Designing an antibody Fv against an MpsC domain protein

How can a binder grip a mostly helical surface where acidic and basic side chains lie among small hydrophobic patches? That is the problem posed by this site on the Na+-translocating membrane potential-generating system MpsC domain-containing protein from Peptococcaceae. All structures and binding effects described here are computed, not measured.

Target sequence: MSSRKERTAGDDYLGDVKQEIIRCYNQVNQRIFNIGTKWVKVELSDHYIFVIAKHRRVAGNAIVDQKLPILSRMVDVVLLDEFKESLNIELSRQLNLDIETVLKDYDPLTELAGTLIVLNKPL

Starting Fv: VH: QVQLVQSGAEVKKPGASVKVSCKASGYNFNKRALHWVRQAPGQGLEWMGETNNILRRTTYNEKFKGKATMTRDTSTSTAYMELSSLRSEDTAVYYCTIYDDEPPYKSYWGQGTLVTVSS VL: DIVMTQTPLSLSVTPGQPASISCRSSQSLLKSIGLNLLEWYLQKPGQSPKLLIYKASSRFSGVPDRFSGSGSGTGFTLKISRVEAEDVGVYYCFQFAKTPYTFGGGTKLEIK

Predicted starting complex, target first:
């Protein structure tokens, strides 16, 4: 069955929660990386929130990447950590989430980012 | 940009009720959390609860369940907190507050509403 | 409930001298490495509270660098390296790790 058929009140609730998670994700992504997403998808399951996003890699300074590749990688790590902390705060404040941890990785070849948010209690 | 403007001071007798308003501007009022905090005279701050339209939920500090009722009117961007069966210990300044996660990322507080309960 | 305990209850400080305020929580506020859901507020006389420090140690925009926060888990400290007259008021720690959200009892700062 197509998901565009009819919605019940329960479907609207989950949709609204997913939309807020997407908004928080995009806000943090823009703030930390100054780049938009091509798309973001959210799946909710018991104690887990899965966020899959597609976006271009944050452009490095080409001179720094070439001459100081270790520094470039250190900057990437710092930005990733800042993203995870910022997302944790925003979701905690906006959705009253009790977050155990935020895990995130990015594959530049496919331009896919995966984020797993582990909750202490179900939504 | 964001402002929270609260209703004026109220003087009430024991047993009455009062409804404090908090009008928001420059904020996506319909969707995000709004918190209520009280401060009894000469005392510290105490979180009373929050409304959250995304979660379709009001979360009360258990201490204020049955005393406080928190609602919103999205058409006027106004939050309300009603206190029932007022007693002298309900005398306090009541604040509304939000955290806005859009630039410039600020914590905003209303100016406070003094509710005085005296016979 | 997470109980937030501040010490001292009051401070009287000579201008230009340092001040230190402690806050302890009955449960850990640590959510990930380096992330504590702990804030510090200042309420100046006759005003609404204003955010000073978030994430236990990050200064909010416009807050002077003489203010610094530290600590993790259950123990937190707000320091003022050199107290000025405008710093007078009541300082509160606040946790939003678990509902009900709770404030510390407050620490009143006065100038000698």
């Amino acid at each position: 069955m197509s998901s565009r058929k009819e919605r019940t009140a329960g479907d609207d609730y989950l949709g609204d929660v997913k939309q807020e998670i997407i908004r928080c994700y995009n806000q943090v992504n823009q703030r930390i990386f100054n780049i938009g997403t091509k798309w973001v998808k959210v799946e909710l399951s018991d104690h887990y929130i899965f966020v899959i996003a597609k976006h271009r890699r944050v452009a490095g300074n080409a001179i720094v990447d070439q001459k100081l590749p270790i520094l470039s990688r250190m900057v990437d790590v710092v930005l990733l950590d800042e993203f995870k902390e910022s997302l944790n705060i925003e979701l905690s404040r906006q959705l009253n989430l009790d977050i155990e941890t935020v895990l995130k990785d990015y594959d530049p070849l496919t331009e896919l980012a995966g984020t797993l948010i582990v909750l202490n209690k179900p939504l | 940009q964001v402002q929270l403007v609260q209703s004026g001071a109220e003087v009430k007798k024991p047993g009455a009720s009062v409804k404090v308003s908090c009008k928001a501007s420059g904020y996506n009022f319909n969707k995000r959390a709004l918190h209520w905090v009280r401060q009894a005279p000469g005392q510290g701050l105490e979180w009373m609860g929050e409304t959250n339209n995304i979660l379709r939920r009001t979360t009360y500090n258990e201490k204020f369940k049955g005393k406080a009722t928190m609602t919103r009117d999205t058409s006027t961007s106004t939050a309300y907190m009603e206190l029932s069966s007022l007693r002298s210990e309900d005398t306090a300044v009541y604040y509304c507050t939000i955290y806005d996660d859009e630039p410039p990322y600020k914590s905003y507080w209303g100016q406070g509403t003094l509710v005085t309960v005296s016979s | 409930d997470i109980v937030m305990t501040q010490t001292p209850l009051s401070l009287s400080v000579t201008p230009g001298q340092p001040a230190s305020i402690s806050c302890r929580s009955s449960q850990s506020l640590l959510k990930s490495i380096g992330l504590n859901l702990l804030e510090w507020y200042l309420q100046k006389p006759g005003q609404s509270p204003k955010l000073l420090i978030y994430k236990a140690s990050s200064r909010f925009s416009g807050v002077p660098d003489r203010f610094s926060g530290s600590g993790s888990g259950t123990g937190f400290t707000l320091k003022i390296s050199r107290v000025e007259a405008e710093d007078v008021g009541v300082y509160y720690c606040f946790q939003f790790a678990k509902t009900p959200y709770t404030f510390g009892g407050g620490t009143k700062l006065e100038i000698k």

Binder residues carry the prefix VH or VL and are numbered sequentially along each chain. Unprefixed residues belong to the target. Each candidate is made from, and compared with, the best design so far, called the reference.

Would VH L55V with VH D101K be expected to raise or lower binding relative to the starting Fv? Lower it sharply, most likely. In the reference, VH L55 in CDR-H2 rests against L95 and N96, while VH D101 in CDR-H3 forms a salt bridge with R23. Valine shortens the first side chain and lysine reverses the second's charge. Either could hurt, but the candidate cannot be placed reliably on the target.

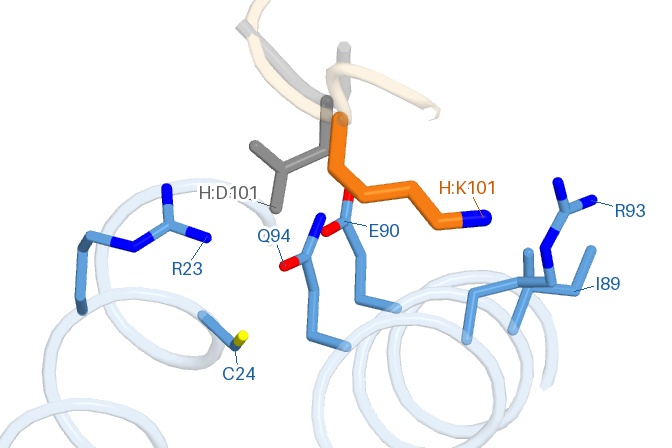
VH D101K, with the old side chain gray, the new one orange, and target residues including R23 and E90 blue. The close-ups each come from a single predicted structure, whose polar contacts are dashed; the text follows the consensus of the predictions, so the two can differ.

What would you expect VH P103G with VL I33V to do to binding? Probably strengthen it. VH position 103 only grazes Q27 before and after. In CDR-L1, VL I33 merely brushes E85, whereas the smaller valine settles against D81, K84 and E85. Elsewhere, VH R32 gains a salt bridge to E20. A closer loop fit may explain the gain, though either mutation could be responsible. Both are carried forward.

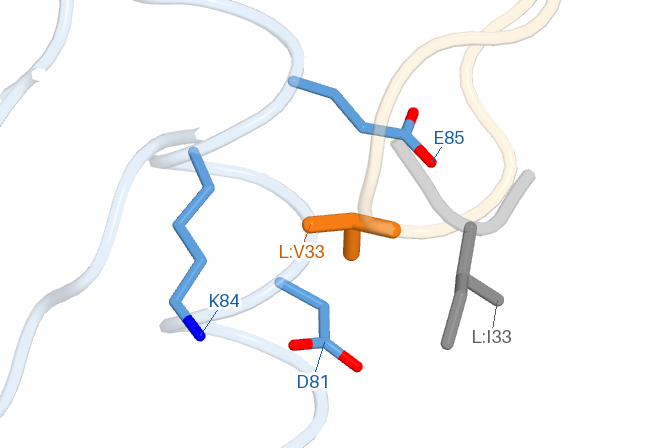
VL I33V beside target D81, K84 and E85.

Is the candidate with VH D101V and VL K31R predicted to bind less well than the reference? No, about as well. VH D101's backbone hydrogen bond to Q27 disappears. VL R31 keeps the lysine's salt bridge to D98 but loses its hydrogen bond to the I99 backbone. The preserved charge pair may be enough here. The reference stays.

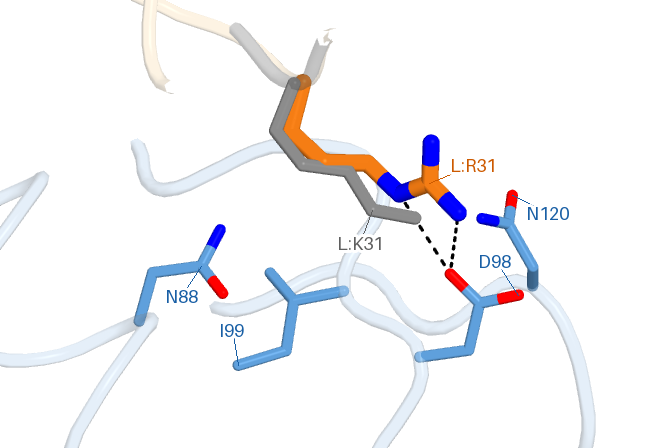
VL K31R near target D98 and I99.

Are VH R32Q and VL F96W together predicted to strengthen or weaken binding? To weaken it. Neutral glutamine in CDR-H1 gives up the salt bridge to E20. Tryptophan in CDR-L3 keeps phenylalanine's contacts with I89 and R93 and adds S92, but VL V33 leaves D81 and K84. The lost charge or the bulkier ring could be the cause.

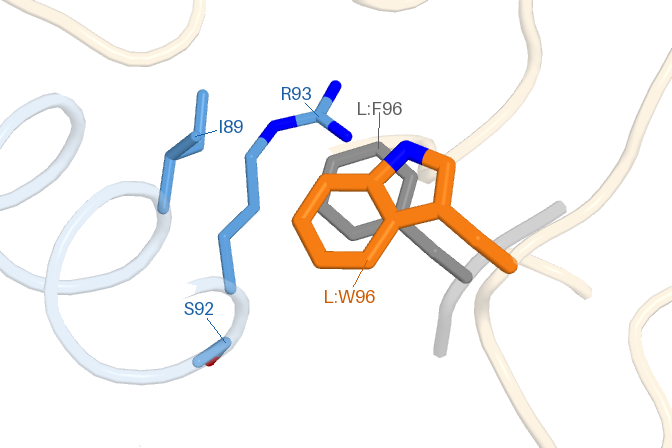
VL F96W with target I89, S92 and R93.

Would VH Y99R with VH Y105F be expected to raise or lower binding? Most likely lower it greatly. In CDR-H3, VH Y99 lies against R93 and hydrogen-bonds to it, while VH Y105 bonds to S86 and touches I89. No dependable pose emerges for the candidate. The arginine would plausibly repel R93, and phenylalanine lacks tyrosine's hydroxyl.

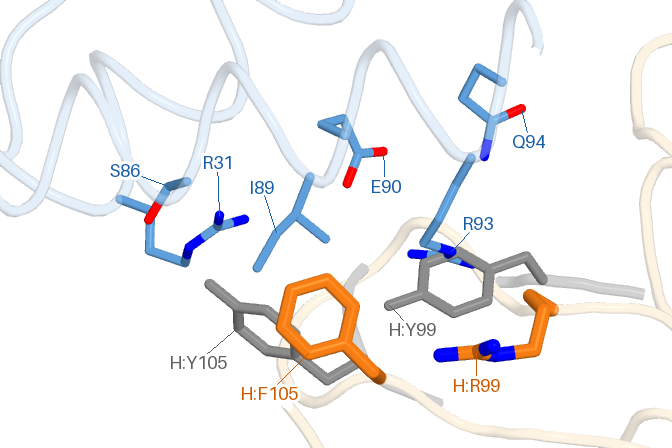
VH Y99R and VH Y105F near target S86, I89 and R93.

What, if anything, would you expect VH D100E with VL F96T to do to binding? Probably weaken it severely. VH D100 only skims Q94, and glutamate finds no lasting partner. Threonine loses the ring's packing against I89 and R93, presumably because it is too short. That looks like the greater loss, although the pair does not isolate it.

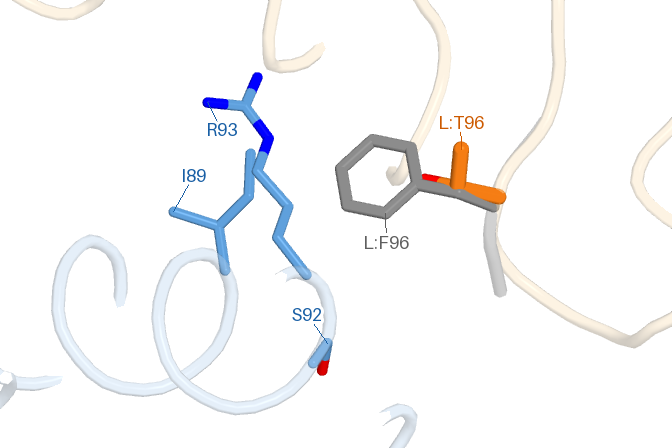
VL F96T beside target I89 and R93.

Is the candidate with VH R32K and VL K31L predicted to bind less well than the reference? Yes, far less well. VH K32 loses the E20 salt bridge yet remains near the like charge of R23. VL L31 cannot pair with D98 and loses the bond to the I99 backbone. Giving up both charge pairs probably explains the drop.

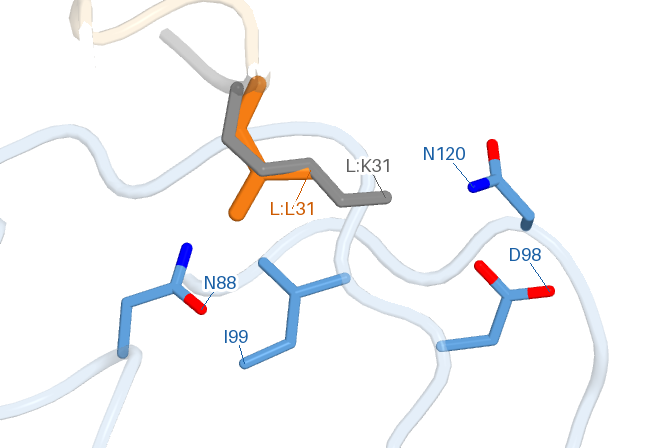
VL K31L near target N88, D98 and I99.

Is VH L55R with VL Y101W predicted to strengthen or weaken binding? To strengthen it. Arginine preserves leucine's contact with L95 and adds hydrogen bonds to Y13 and the backbone of L95 and N96. A long stem with a hydrogen-donating tip seems well suited to this helix end. In CDR-L3, tryptophan trades tyrosine's bond to N96 for packing against R93, while VH T59 now bonds to N96. Both mutations enter the reference.

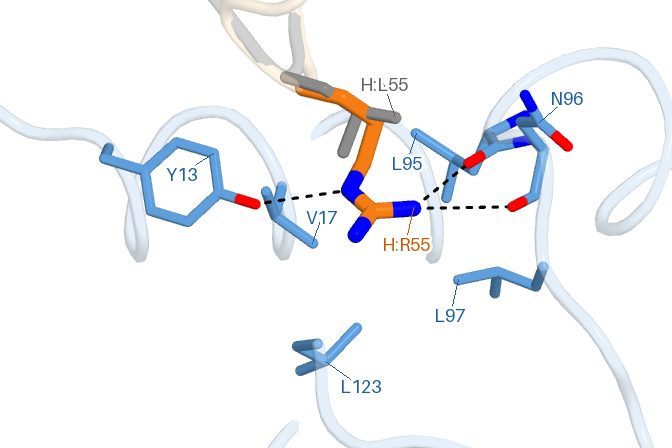
VH L55R among target Y13, L95 and N96.

Against this new reference, would VH R55L with VL W101F be expected to raise or lower binding? Lower it, most likely. Leucine still meets L95, but its side chain cannot make arginine's hydrogen bonds. Phenylalanine leaves R93 and scarcely reaches N96, and VH T59 loses its bond there. The contacts just gained are largely undone.

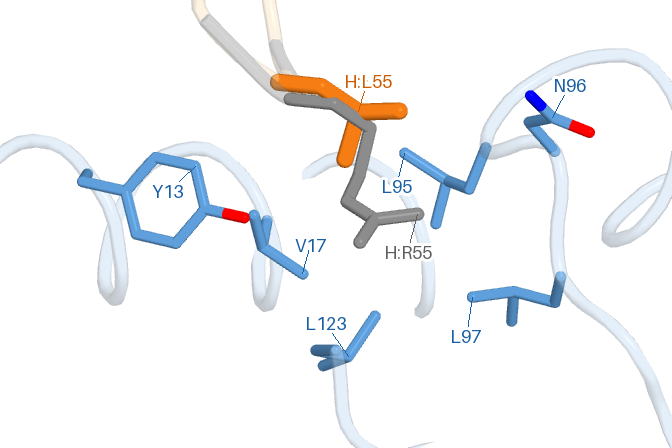
VH R55L with target Y13, L95 and N96.

What would you expect from VL V33A with VL F96R? Much weaker predicted binding. The model finds no convincing placement, so only the old contacts offer clues. Alanine would give D81, K84 and E85 less surface to meet, and arginine would put a positive charge where a ring lies against I89 and R93.

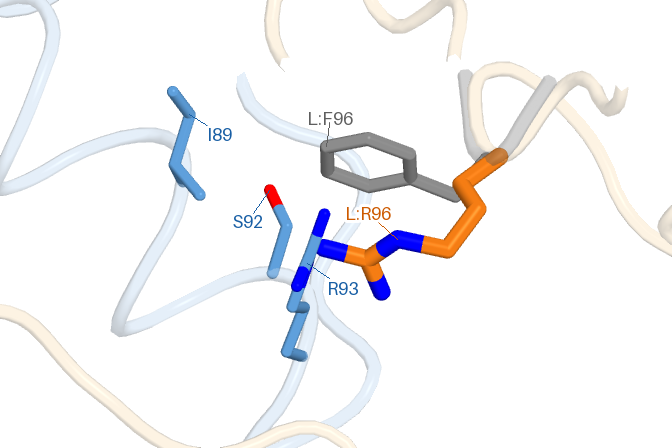
VL F96R, overlaid on the reference pose, near target I89 and R93.

Are VH Y105S and VL S32Y expected to make the Fv bind less well? No, predicted binding is about the same. VH S105 loses the tyrosine's contact with I89. VL Y32 gives up serine's hold on T101 but lies against K84 and E85 and bonds to the K84 backbone. Gains may offset losses, and neither mutation is kept.

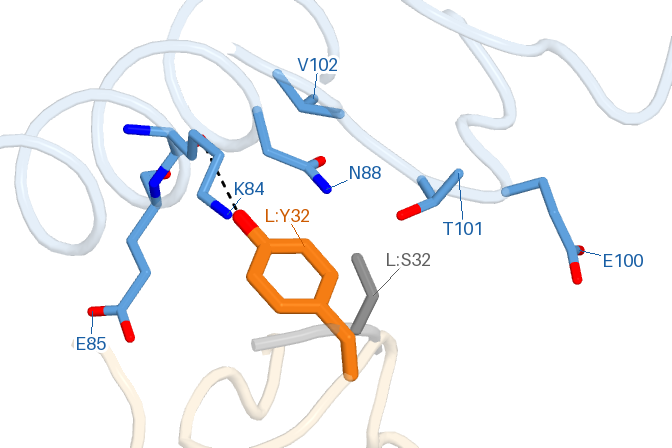
VL S32Y with target K84, E85 and T101.

Are VH R55F and VH T59P predicted to strengthen or weaken binding? To weaken it. Phenylalanine finds packing against Y13 and V17 but forfeits arginine's hydrogen bonds, and proline loses threonine's bond to N96. Added hydrophobic contact apparently does not repay these polar losses, and proline may also strain the backbone.

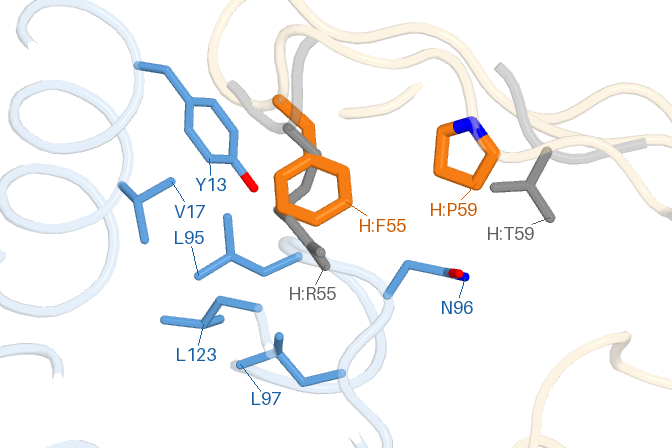
VH R55F and VH T59P near target Y13, V17 and N96.

Would VH Y105E with VL W101E be expected to raise or lower binding? Lower it steeply, most likely. The rings that cover I89 and R93 both become carboxylates, and no trustworthy pose results. Glutamate might in principle pair with R93, but it offers little packing surface and adds negative charge near an acid-rich helix.

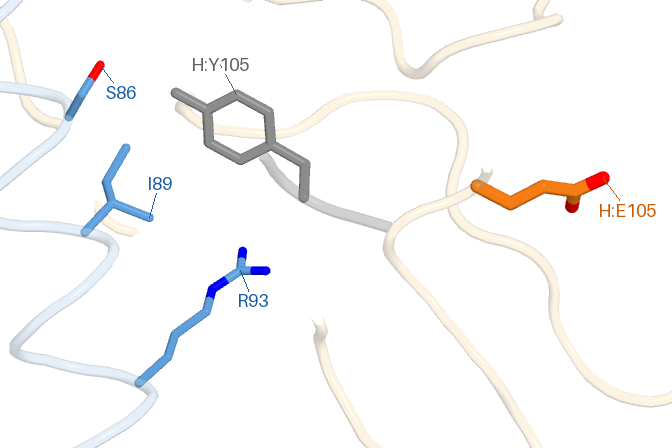
VH Y105E, overlaid on the reference pose, beside target S86, I89 and R93.

What would you expect VH Y105F with VL W101Y to do to binding strength? Probably reduce it greatly. The positions facing I89 and R93 stay aromatic, yet the complex cannot be modelled with confidence. The old contacts do not explain this, since earlier references carry VL Y101 and another candidate tolerates VH S105. Both candidates containing VH Y105F fare badly, but neither isolates it.

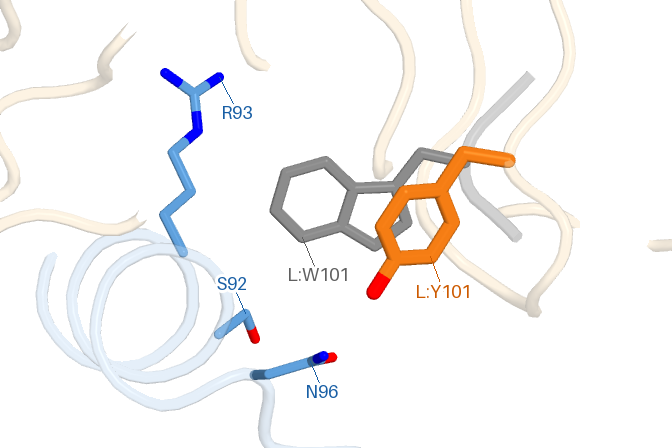
VL W101Y, overlaid on the reference pose, near target R93 and N96.

Is the candidate with VH A33V and VH D101E expected to bind less well? Yes, less well. In CDR-H1, valine turns a glancing contact with Q94 into real packing. VH E101 keeps the negative charge but loses aspartate's salt bridge to R23 and its bond to Q27, leaving a backbone hydrogen bond with R23. Either larger side chain may disturb the fit.

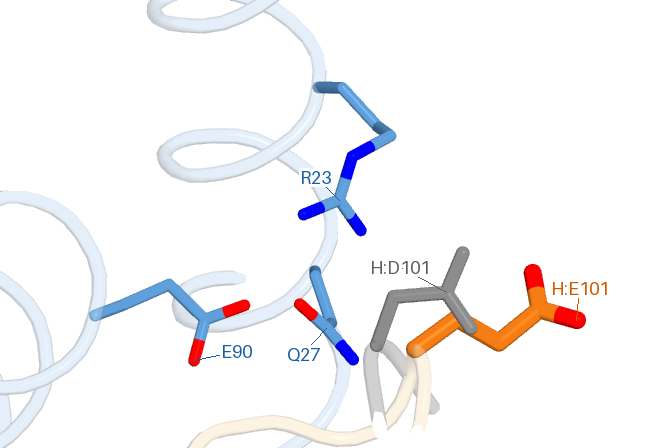
VH D101E with target R23, Q27 and E90.

Is VH D101Y with VL E39Y predicted to strengthen or weaken binding? To weaken it drastically. In the reference, VH D101 pairs with R23 and VL E39 in CDR-L1 pairs with R93. Bulky, neutral tyrosines can make neither salt bridge, which may be why no reliable binding arrangement appears.

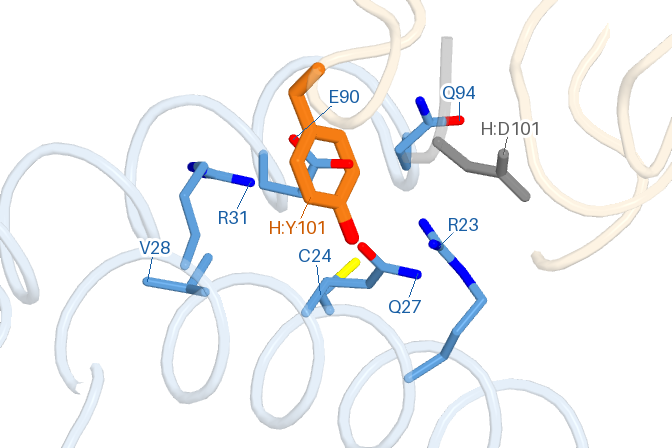
VH D101Y, overlaid on the reference pose, near target R23 and Q27.

Would VH T59A with VH Y99R be expected to raise or lower binding? Most likely lower it by a wide margin. Alanine lacks the hydroxyl that bonds to N96, and arginine replaces a ring resting on R93. The pose is uncertain, as in the earlier candidate with VH Y99R, which fits repulsion from R93 without proving it.

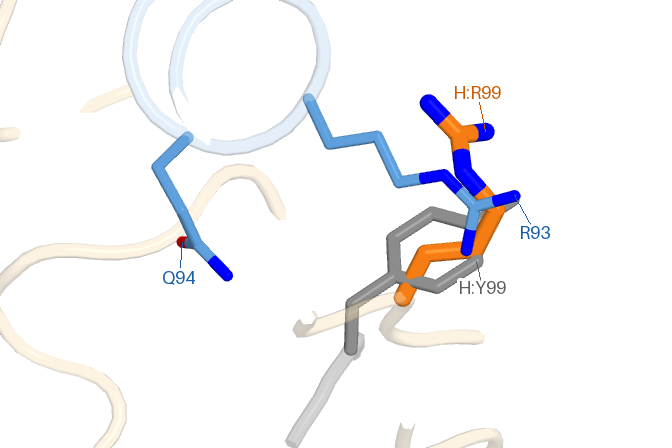
VH Y99R, overlaid on the reference pose, beside target R93 and Q94.

The best design overall carries VH L55R, VH P103G, VL I33V and VL Y101W. It is predicted to bind far better than the starting Fv, and its interface is modelled with moderate confidence.

Final Fv: VH: QVQLVQSGAEVKKPGASVKVSCKASGYNFNKRALHWVRQAPGQGLEWMGETNNIRRRTTYNEKFKGKATMTRDTSTSTAYMELSSLRSEDTAVYYCTIYDDEGPYKSYWGQGTLVTVSS VL: DIVMTQTPLSLSVTPGQPASISCRSSQSLLKSVGLNLLEWYLQKPGQSPKLLIYKASSRFSGVPDRFSGSGSGTGFTLKISRVEAEDVGVYYCFQFAKTPWTFGGGTKLEIK

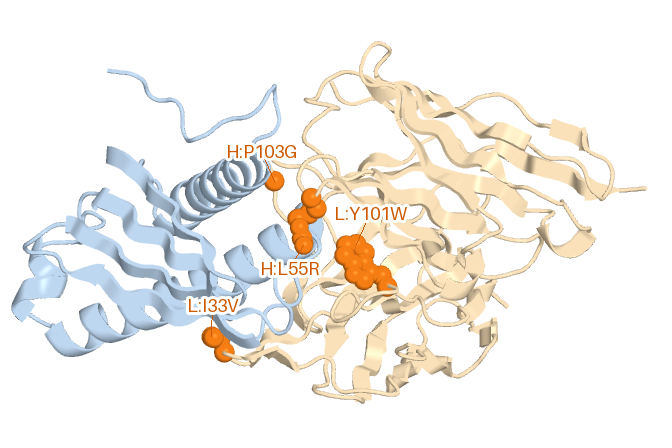
The final complex, with the target pale blue, the binder pale orange, and side chains that differ from the start as orange spheres.

The predictions favor a binder that surrounds I89 and R93 with aromatic rings, notably VH Y99, VL F96 and VL W101, and offers R93 an acidic partner in VL E39. Around this core, they favor VH R32 opposite E20, a basic side chain at VL position 31 opposite D98, and a compact valine at VL position 33, adopted together with VH G103. Near Y13, L95 and N96, they favor the hydrogen bonds of VH R55 and VH T59. VH D101 and VH Y105 are reasonable to keep, though each is replaced in one candidate at no net predicted cost.

The predictions argue against positive charge beside R93, small or charged replacements for the CDR-L3 rings, and removing several salt bridges at once. Even conservative swaps deserve caution. Because the mutations all come in pairs, each preference at a single position remains an inference.